# Tuning a minibinder against an actinomycete dirigent protein

The surface that this 90-residue minibinder covers on its target, a dirigent protein from Actinomycetes, is made of strands and their adjoining loops. It offers backbone edges for hydrogen bonding, nonpolar side chains and a few charges.

Target sequence: MTGLTTSTMVILEGGPRDLPKRVVPGPILDGRLKIQFRGGYEHFEATDHRRETPFGVLTVYEWTLRTEMAE

Starting binder sequence: SKKMEKEVSAMLAALEKRWDTGNFAKALAFEKEFKGKDVTAPAWLERKKDGIYLNFAILYPDHGLNLKSVRVTKGEMEKEVREFIEFLNQ

Predicted starting complex, target first:
């Protein structure tokens, strides 16, 4: 069995005001994340900024664009 | 299956410890193969104004992230964990 590990959290800024979660698990290596929302993807990229949150000091990912989901 | 039950037990035990200690800052995750892809499958608790939420995610190699969030009491966590683990093992 693969054991449980801890996952890095990041904080999302920008994009749709109704995005349901702003503190989410993020990738460690590539600094890119896309979130499925309303039939498409909202894209975020890591910045060099950090913010203090109840989840700790988190890297800020800022919204860059939206793409429609390919079927 | 015995593998699925071990996964449920491990995740549930870890989440219950976080619930009992109030340590909600980090997600717990399995690394799994899901539909032919190596994914990270985190779960974590979140304190909000109207209650405590249990969150699940699937993080894909192409940086895609699917999220599910549900408000729970401590006793309701087992059902949600089981459903998530069953989904991951199909």
């Amino acid at each position: 069995m693969t054991g449980l590990t801890t996952s890095t959290m990041v904080i999302l800024e920008g994009g749709p005001r109704d995005l349901p979660k702003r503190v989410v698990p993020g990738p460690i290596l590539d600094g890119r994340l896309k979130i499925q929302f309303r039939g498409g993807y909202e894209h975020f990229e890591a910045t060099d900024h950090r913010r203090e949150t109840p989840f700790g000091v988190l890297t800020v990912y800022e919204w860059t664009l939206r793409t429609e989901m390919a079927e | 299956s015995k593998k699925m039950e071990k996964e449920v037990s491990a995740m549930l035990a870890a989440l219950e410890k976080r619930w009992d200690t109030g340590n909600f800052a980090k997600a717990l995750a399995f690394e799994k193969e899901f539909k032919g892809k190596d994914v990270t499958a985190p779960a974590w608790l979140e304190r909000k104004k109207d209650g405590i939420y249990l969150n699940f995610a699937i993080l894909y190699p192409d940086h895609g992230l699917n999220l599910k969030s549900v408000r729970v009491t401590k006793g309701e966590m087992e059902k949600e964990v089981r459903e998530f683990i069953e989904f991951l093992n199909q």

All structures here are predictions, and every effect on binding is computed from them rather than measured.

At the start, the binder's first strand pairs with the target backbone at T5 and S7, and its fourth strand pairs with target K34 and Q36. The second and third strands meet target M9, K21 and P25. Each candidate makes one mutation in the parent sequence, meaning the best design so far, and is compared with it.

## The fourth strand beside target K34

After G64T, the binder shows a predicted gain in affinity over the starting design. Glycine in this fourth-strand position only grazes target K34, whereas threonine rests against it. Threonine also favors strand geometry, so it may steady the pairing. Elsewhere, binder F30 reaches target T2, while binder K26 and H63 lose touch with target T6 and P27, respectively. G64T joins the parent sequence.

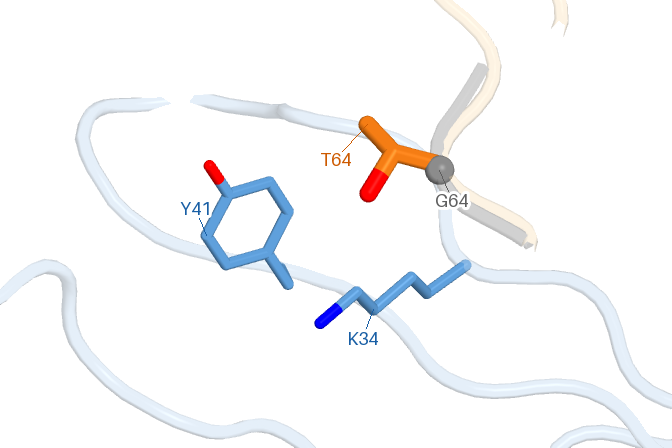
G64T beside target K34 and Y41, with the old side chain in gray, the new one in orange and target residues in blue. Only one of the repeated predictions is pictured each time, with dashes for its possible hydrogen bonds; a bond that most other predictions lack is treated as absent in the text.

If the binder is given T64W, it is expected to bind far worse. The threonine lies against target K34, but with tryptophan the complex can no longer be modelled reliably. The large ring may not fit where a compact side chain does, and T64 stays.

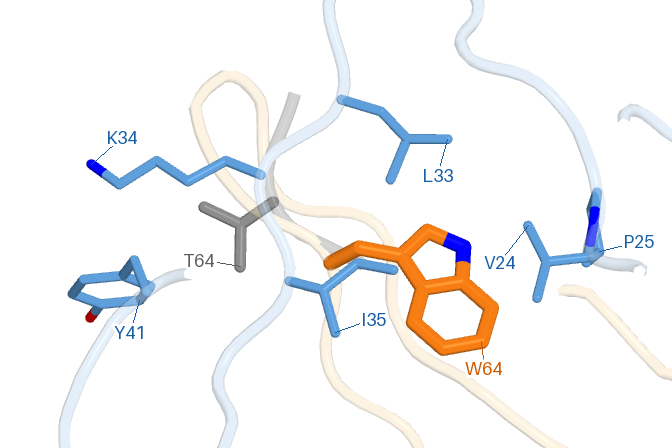
T64W with target V24, P25, L33, K34, I35 and Y41.

The next mutation is H63E, and the predicted consequence is impaired binding. The fourth-strand histidine hydrogen-bonds to target D30 and leans on R32. Glutamate keeps the backbone bond to target K34 and forms a salt bridge with R32, but it also brings a negative charge close to D30. That repulsion plausibly outweighs the new attraction, so check all the neighbors of any added charge.

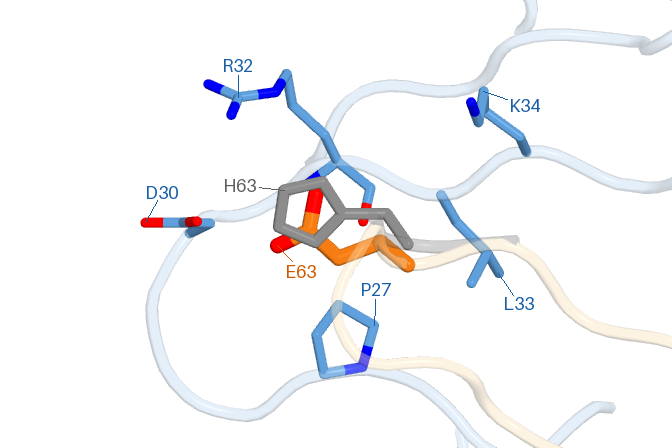
H63E among target P27, D30, R32, L33 and K34.

## Strand edges and the patch around target P25

Variant A27G is predicted to preserve affinity. This first-strand residue bonds to target S7 through its backbone, which glycine can also do. Binder K26 and L28 pick up contacts with target T6 and L4, respectively, without a net benefit. A tie leaves the parent sequence unchanged.

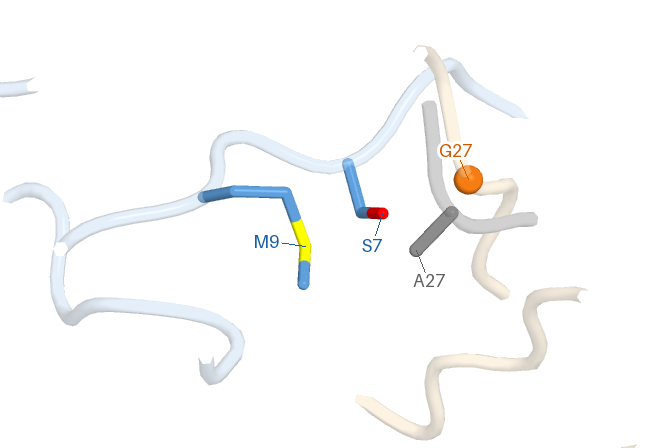
A27G next to target S7 and M9.

With A57V, the modelled association seems to deteriorate sharply. Alanine on the third strand just brushes target P25, and the valine variant yields no trustworthy binding arrangement. A light contact need not mean spare room: the branched side chain may crowd either the interface or the binder's own fold.

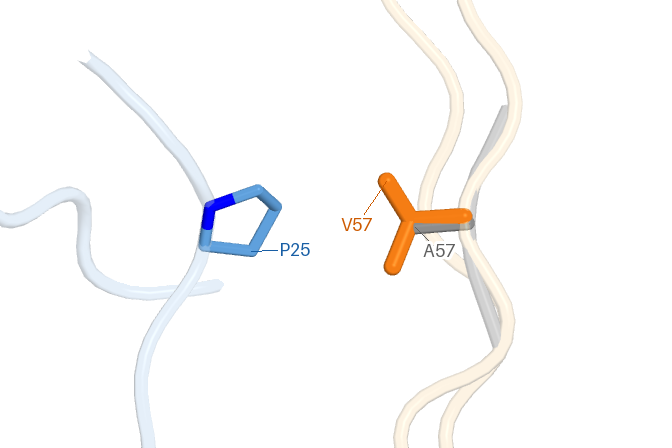
A57V near target P25.

After L65Q, the binder shows a large predicted loss in affinity. Leucine on the fourth strand nestles against target V24 and L33 while its backbone bonds to K34. With glutamine, the binder's placement becomes uncertain. A likely reason is that an amide gives up favorable contact with water and gets little back from these nonpolar neighbors.

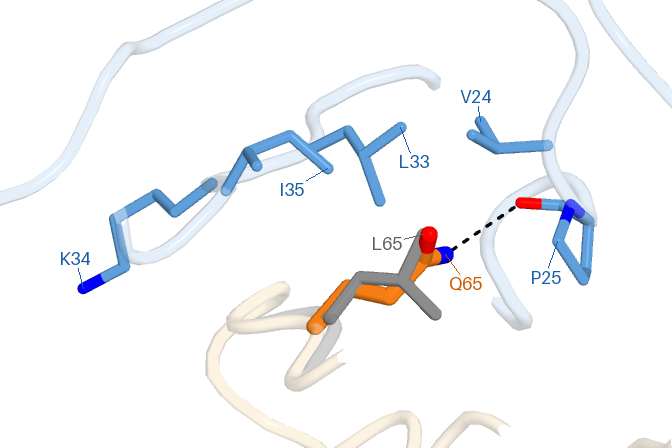
L65Q with target V24, P25, L33, K34 and I35.

## The target's N-terminal stretch and F55

Given F30L, the binder is expected to bind the target better. Phenylalanine on the first strand spreads over target T2, G3 and L4, while leucine touches only L4. Binder A10 now also meets target L4, and binder K26 regains target T6. The smaller side chain may let this region settle more comfortably, although the contacts do not establish that. F30L is carried forward with G64T.

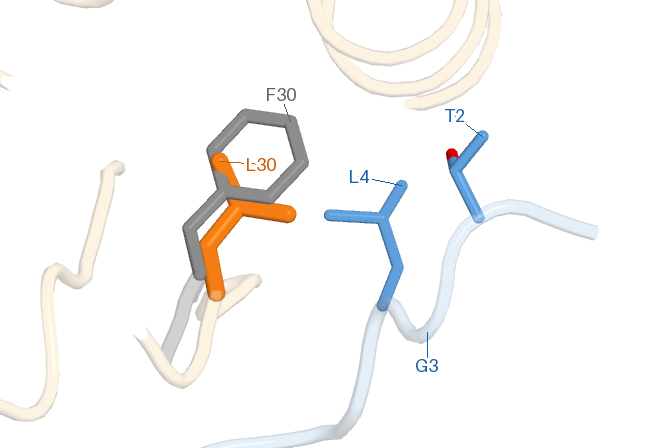
F30L alongside target T2, G3 and L4.

The binder is next changed by A25T, with no net effect on predicted binding. Both alanine and threonine in this loop lie against target F55, and the added hydroxyl finds no new partner.

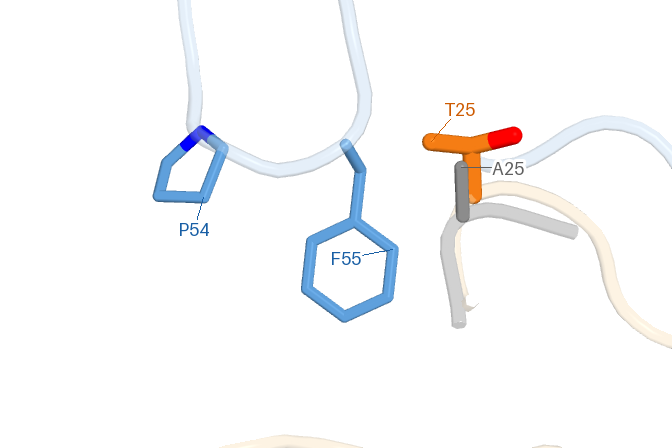
A25T beside target P54 and F55.

Variant K26T is computed to be affinity-preserving. Lysine and threonine each touch target T6 from the same binder loop, suggesting that neither length nor positive charge is needed here.

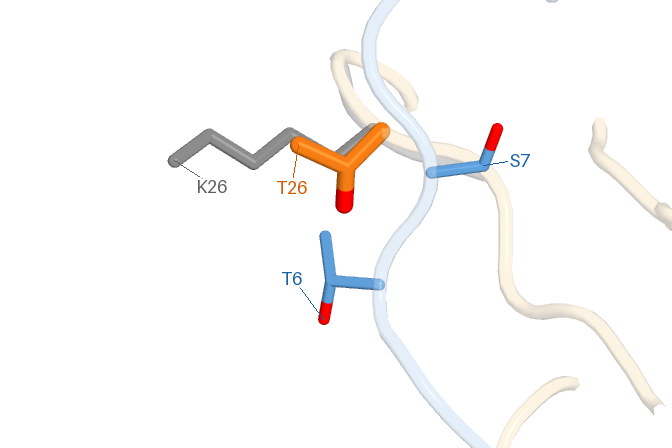
K26T near target T6 and S7.

With A25P, the modelled association seems to hold. Proline keeps alanine's contact with target F55, so the loop apparently accepts a stiffer backbone. Binder A10 loses its contact with target L4 at no evident cost.

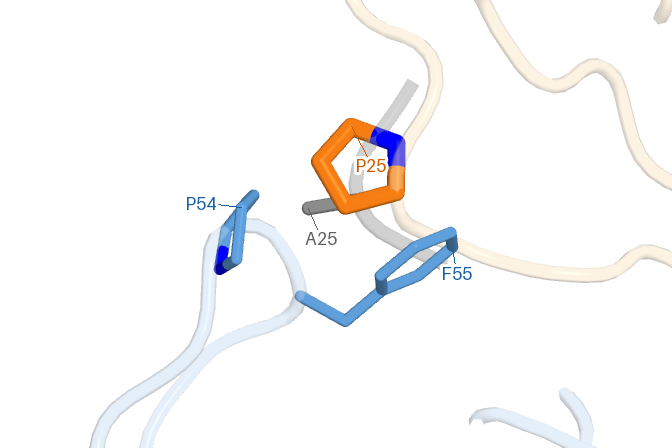
A25P beside target P54 and F55.

After K6A, predicted affinity is level with that of the parent sequence. This position on the binder's first helix only skims target T2 with either side chain, so shortening it removes little from the interface.

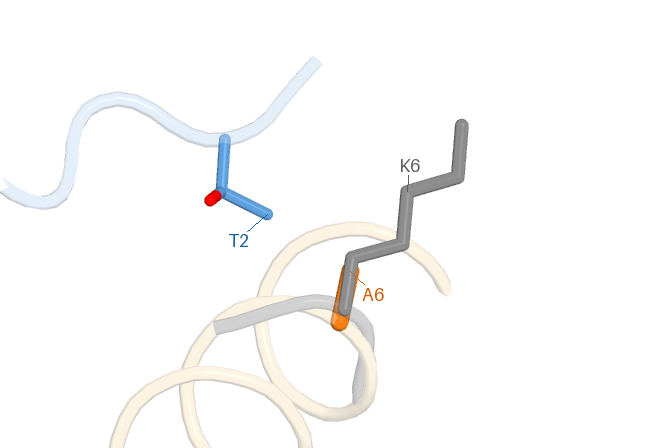
K6A near target T2.

If the binder is given A27Q, it is predicted to bind worse. Glutamine lies against target S7 and M9 and hydrogen-bonds to the S7 backbone, but alanine's backbone-to-backbone bond with S7 is gone. Binder L59 and H63 gain contacts with target G26 and P27, respectively, and binder K26 leaves target T6. Since glycine keeps the backbone bond and is tolerated, disturbed strand pairing is the likely cost of the longer side chain.

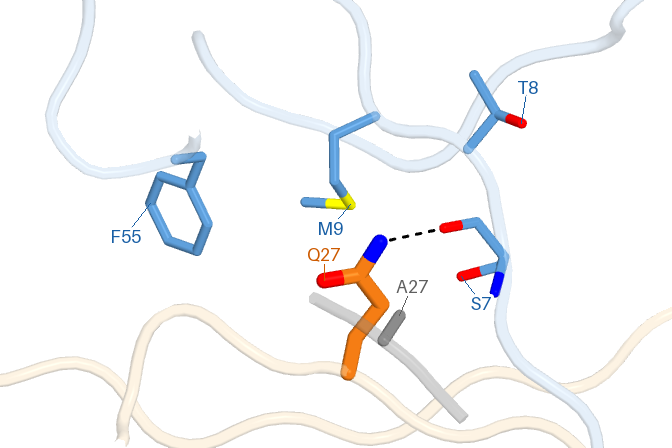
A27Q with target S7, T8, M9 and F55.

## Around target D30 and P25

The next candidate carries H63G, which has no net effect on computed binding. The histidine's contacts with target D30 and R32 disappear, while the backbone bond to K34 remains. This helps interpret H63E: if the side chain can be removed without penalty, glutamate probably does harm through the charge it places near target D30.

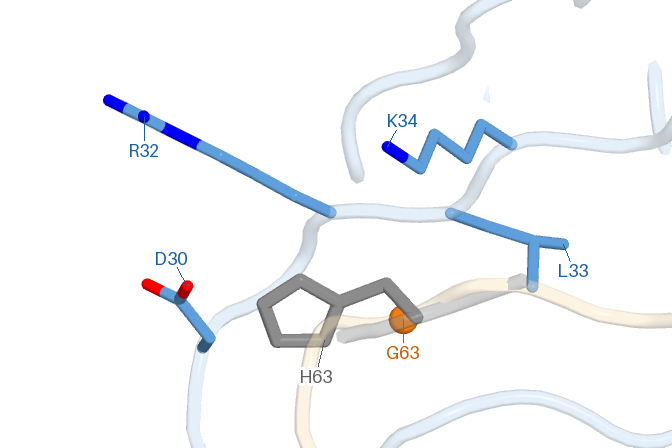
H63G among target D30, R32, L33 and K34.

Variant P42R is predicted to lower affinity severely. Proline on the second strand sits against target S7 and P25, and no dependable complex emerges with arginine. There are no new contacts to inspect, but placing a charge against this uncharged patch could be costly.

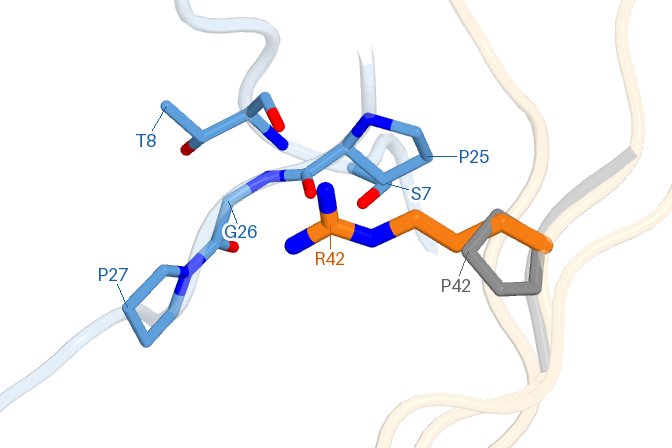
P42R laid onto the pose of the parent sequence, with target S7, T8, P25, G26 and P27.

## Along target L4 and T5

With E31K, the predicted association appears unchanged. Glutamate on the first strand makes only glancing contact with target T5, and lysine is similarly marginal near target G3 and I28. Neither forms a salt bridge with the target, which may be why reversing the charge matters little.

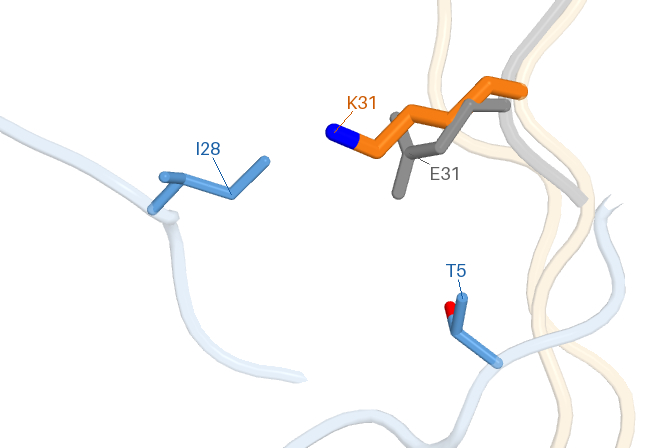
E31K with target T5 and I28.

After A10L, the binder matches the parent sequence in computed affinity. Both residues reach target L4 from the first helix. Leucine's extra nonpolar bulk recruits no further partner, and the mutation is not retained.

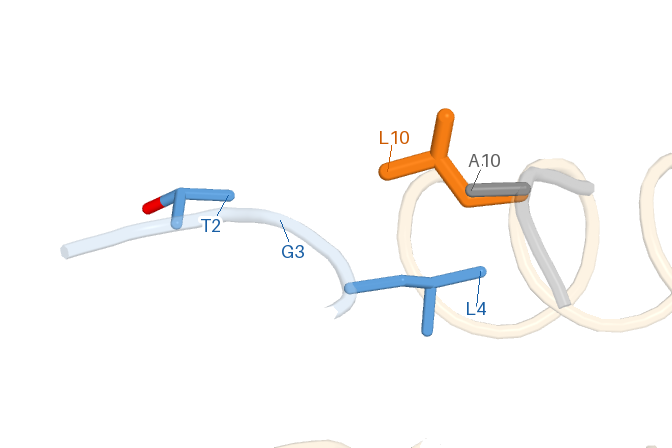
A10L near target T2, G3 and L4.

Given A29H, the binder is expected to bind less well. Histidine keeps alanine's first-strand backbone bond to target T5, and adds both packing and another hydrogen bond there. Binder A10 loses target L4, but that also happens harmlessly with A25P. The contacts do not explain the decline, and they show why added interactions alone are a poor guide.

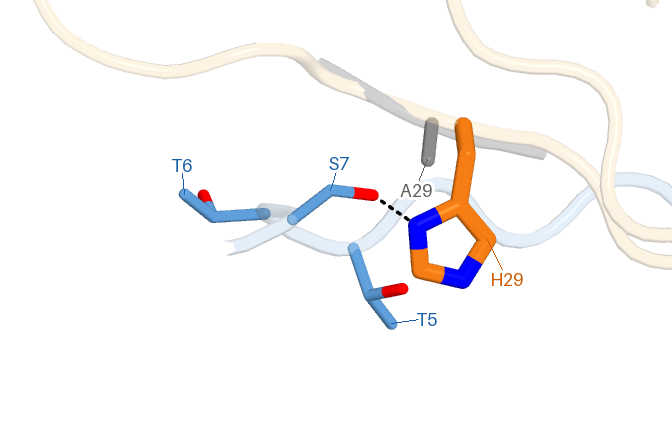
A29H alongside target T5, T6 and S7.

## The surface formed by target V24, P25 and I35

The binder is changed by P42Y, and what follows is a large enhancement of predicted binding. Like proline, tyrosine lies against target S7 and P25. Around it, binder A27 gains contact with target P25, binder L67 with target I35, and binder S69 hydrogen-bonds to target K21, while binder A10 leaves target L4.

Aromatic rings often stack well on proline, so tyrosine may cover target P25 better and help seat the neighboring strands. Arginine is also large, which suggests that shape and chemistry matter more here than size. P42Y enters the parent sequence.

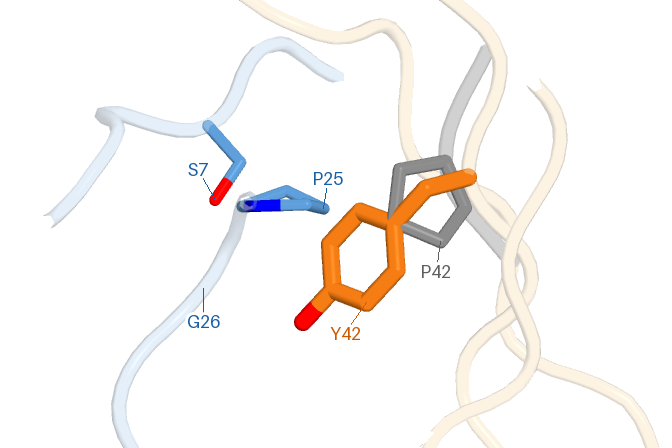
P42Y beside target S7, P25 and G26.

With L67F, the modelled association seems to hold steady. Leucine on the fourth strand touches target V24 and I35, while phenylalanine keeps I35 and trades V24 for P20 and K21. Binder T64 loses a contact with target Y41, and binder S69 its hydrogen bond to target K21. These gains and losses may cancel, and L67 stays.

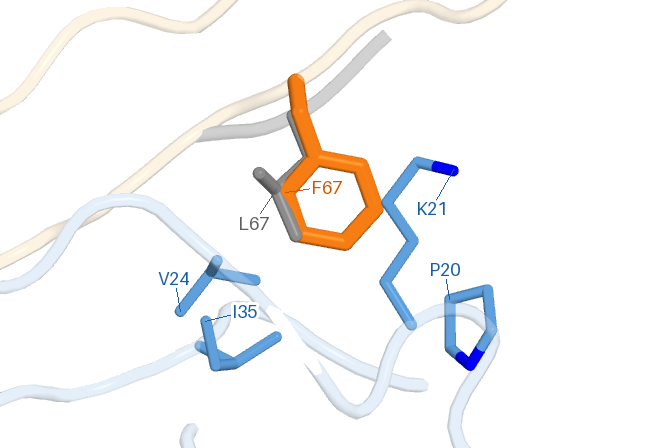
L67F among target P20, K21, V24 and I35.

## The whole interface

The best design overall is F30L/P42Y/G64T. It is predicted to bind far better than the starting design, and its interface is modelled with confidence.

Final binder sequence: SKKMEKEVSAMLAALEKRWDTGNFAKALALEKEFKGKDVTAYAWLERKKDGIYLNFAILYPDHTLNLKSVRVTKGEMEKEVREFIEFLNQ

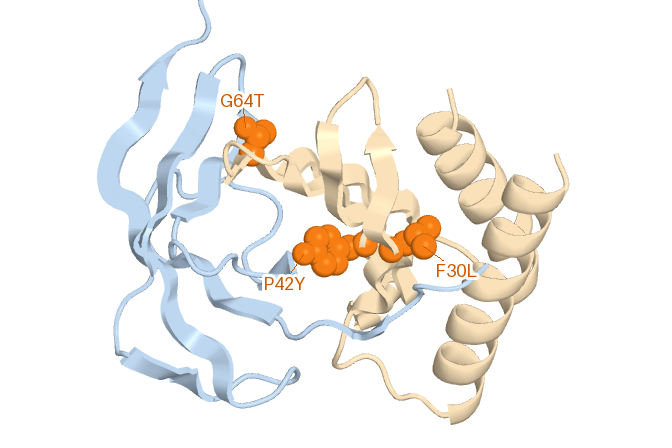
The final complex, with the target in pale blue, the binder in pale orange and the side chains changed by F30L/P42Y/G64T as orange spheres.

The predictions favor a binder that pairs with the target along two strand edges. On one, binder positions 27 and 29 bond to target S7 and T5 and do best when small: alanine or glycine at 27, and alanine at 29. Leucine is preferred to phenylalanine at neighboring position 30. On the other edge, binder positions 63 and 65 bond to the backbone of target K34, with a compact threonine favored between them.

Nonpolar packing completes the favored pattern, with tyrosine at binder position 42 against target P25, leucine at 65 against target V24, L33 and I35, and leucine or phenylalanine at 67. Binder W44 also covers target M9 and P25, and binder E46 and D62 form salt bridges with target K21 and K34, respectively, although no candidate tests their importance. Binder positions 6, 10, 25, 26 and 31 tolerate the mutations tried without a predicted gain.

The predictions argue against giving the binder arginine at 42, valine at 57, tryptophan at 64 or glutamine at 65 and, less strongly, against larger side chains at 27 and 29 or a negative charge at 63 beside target D30.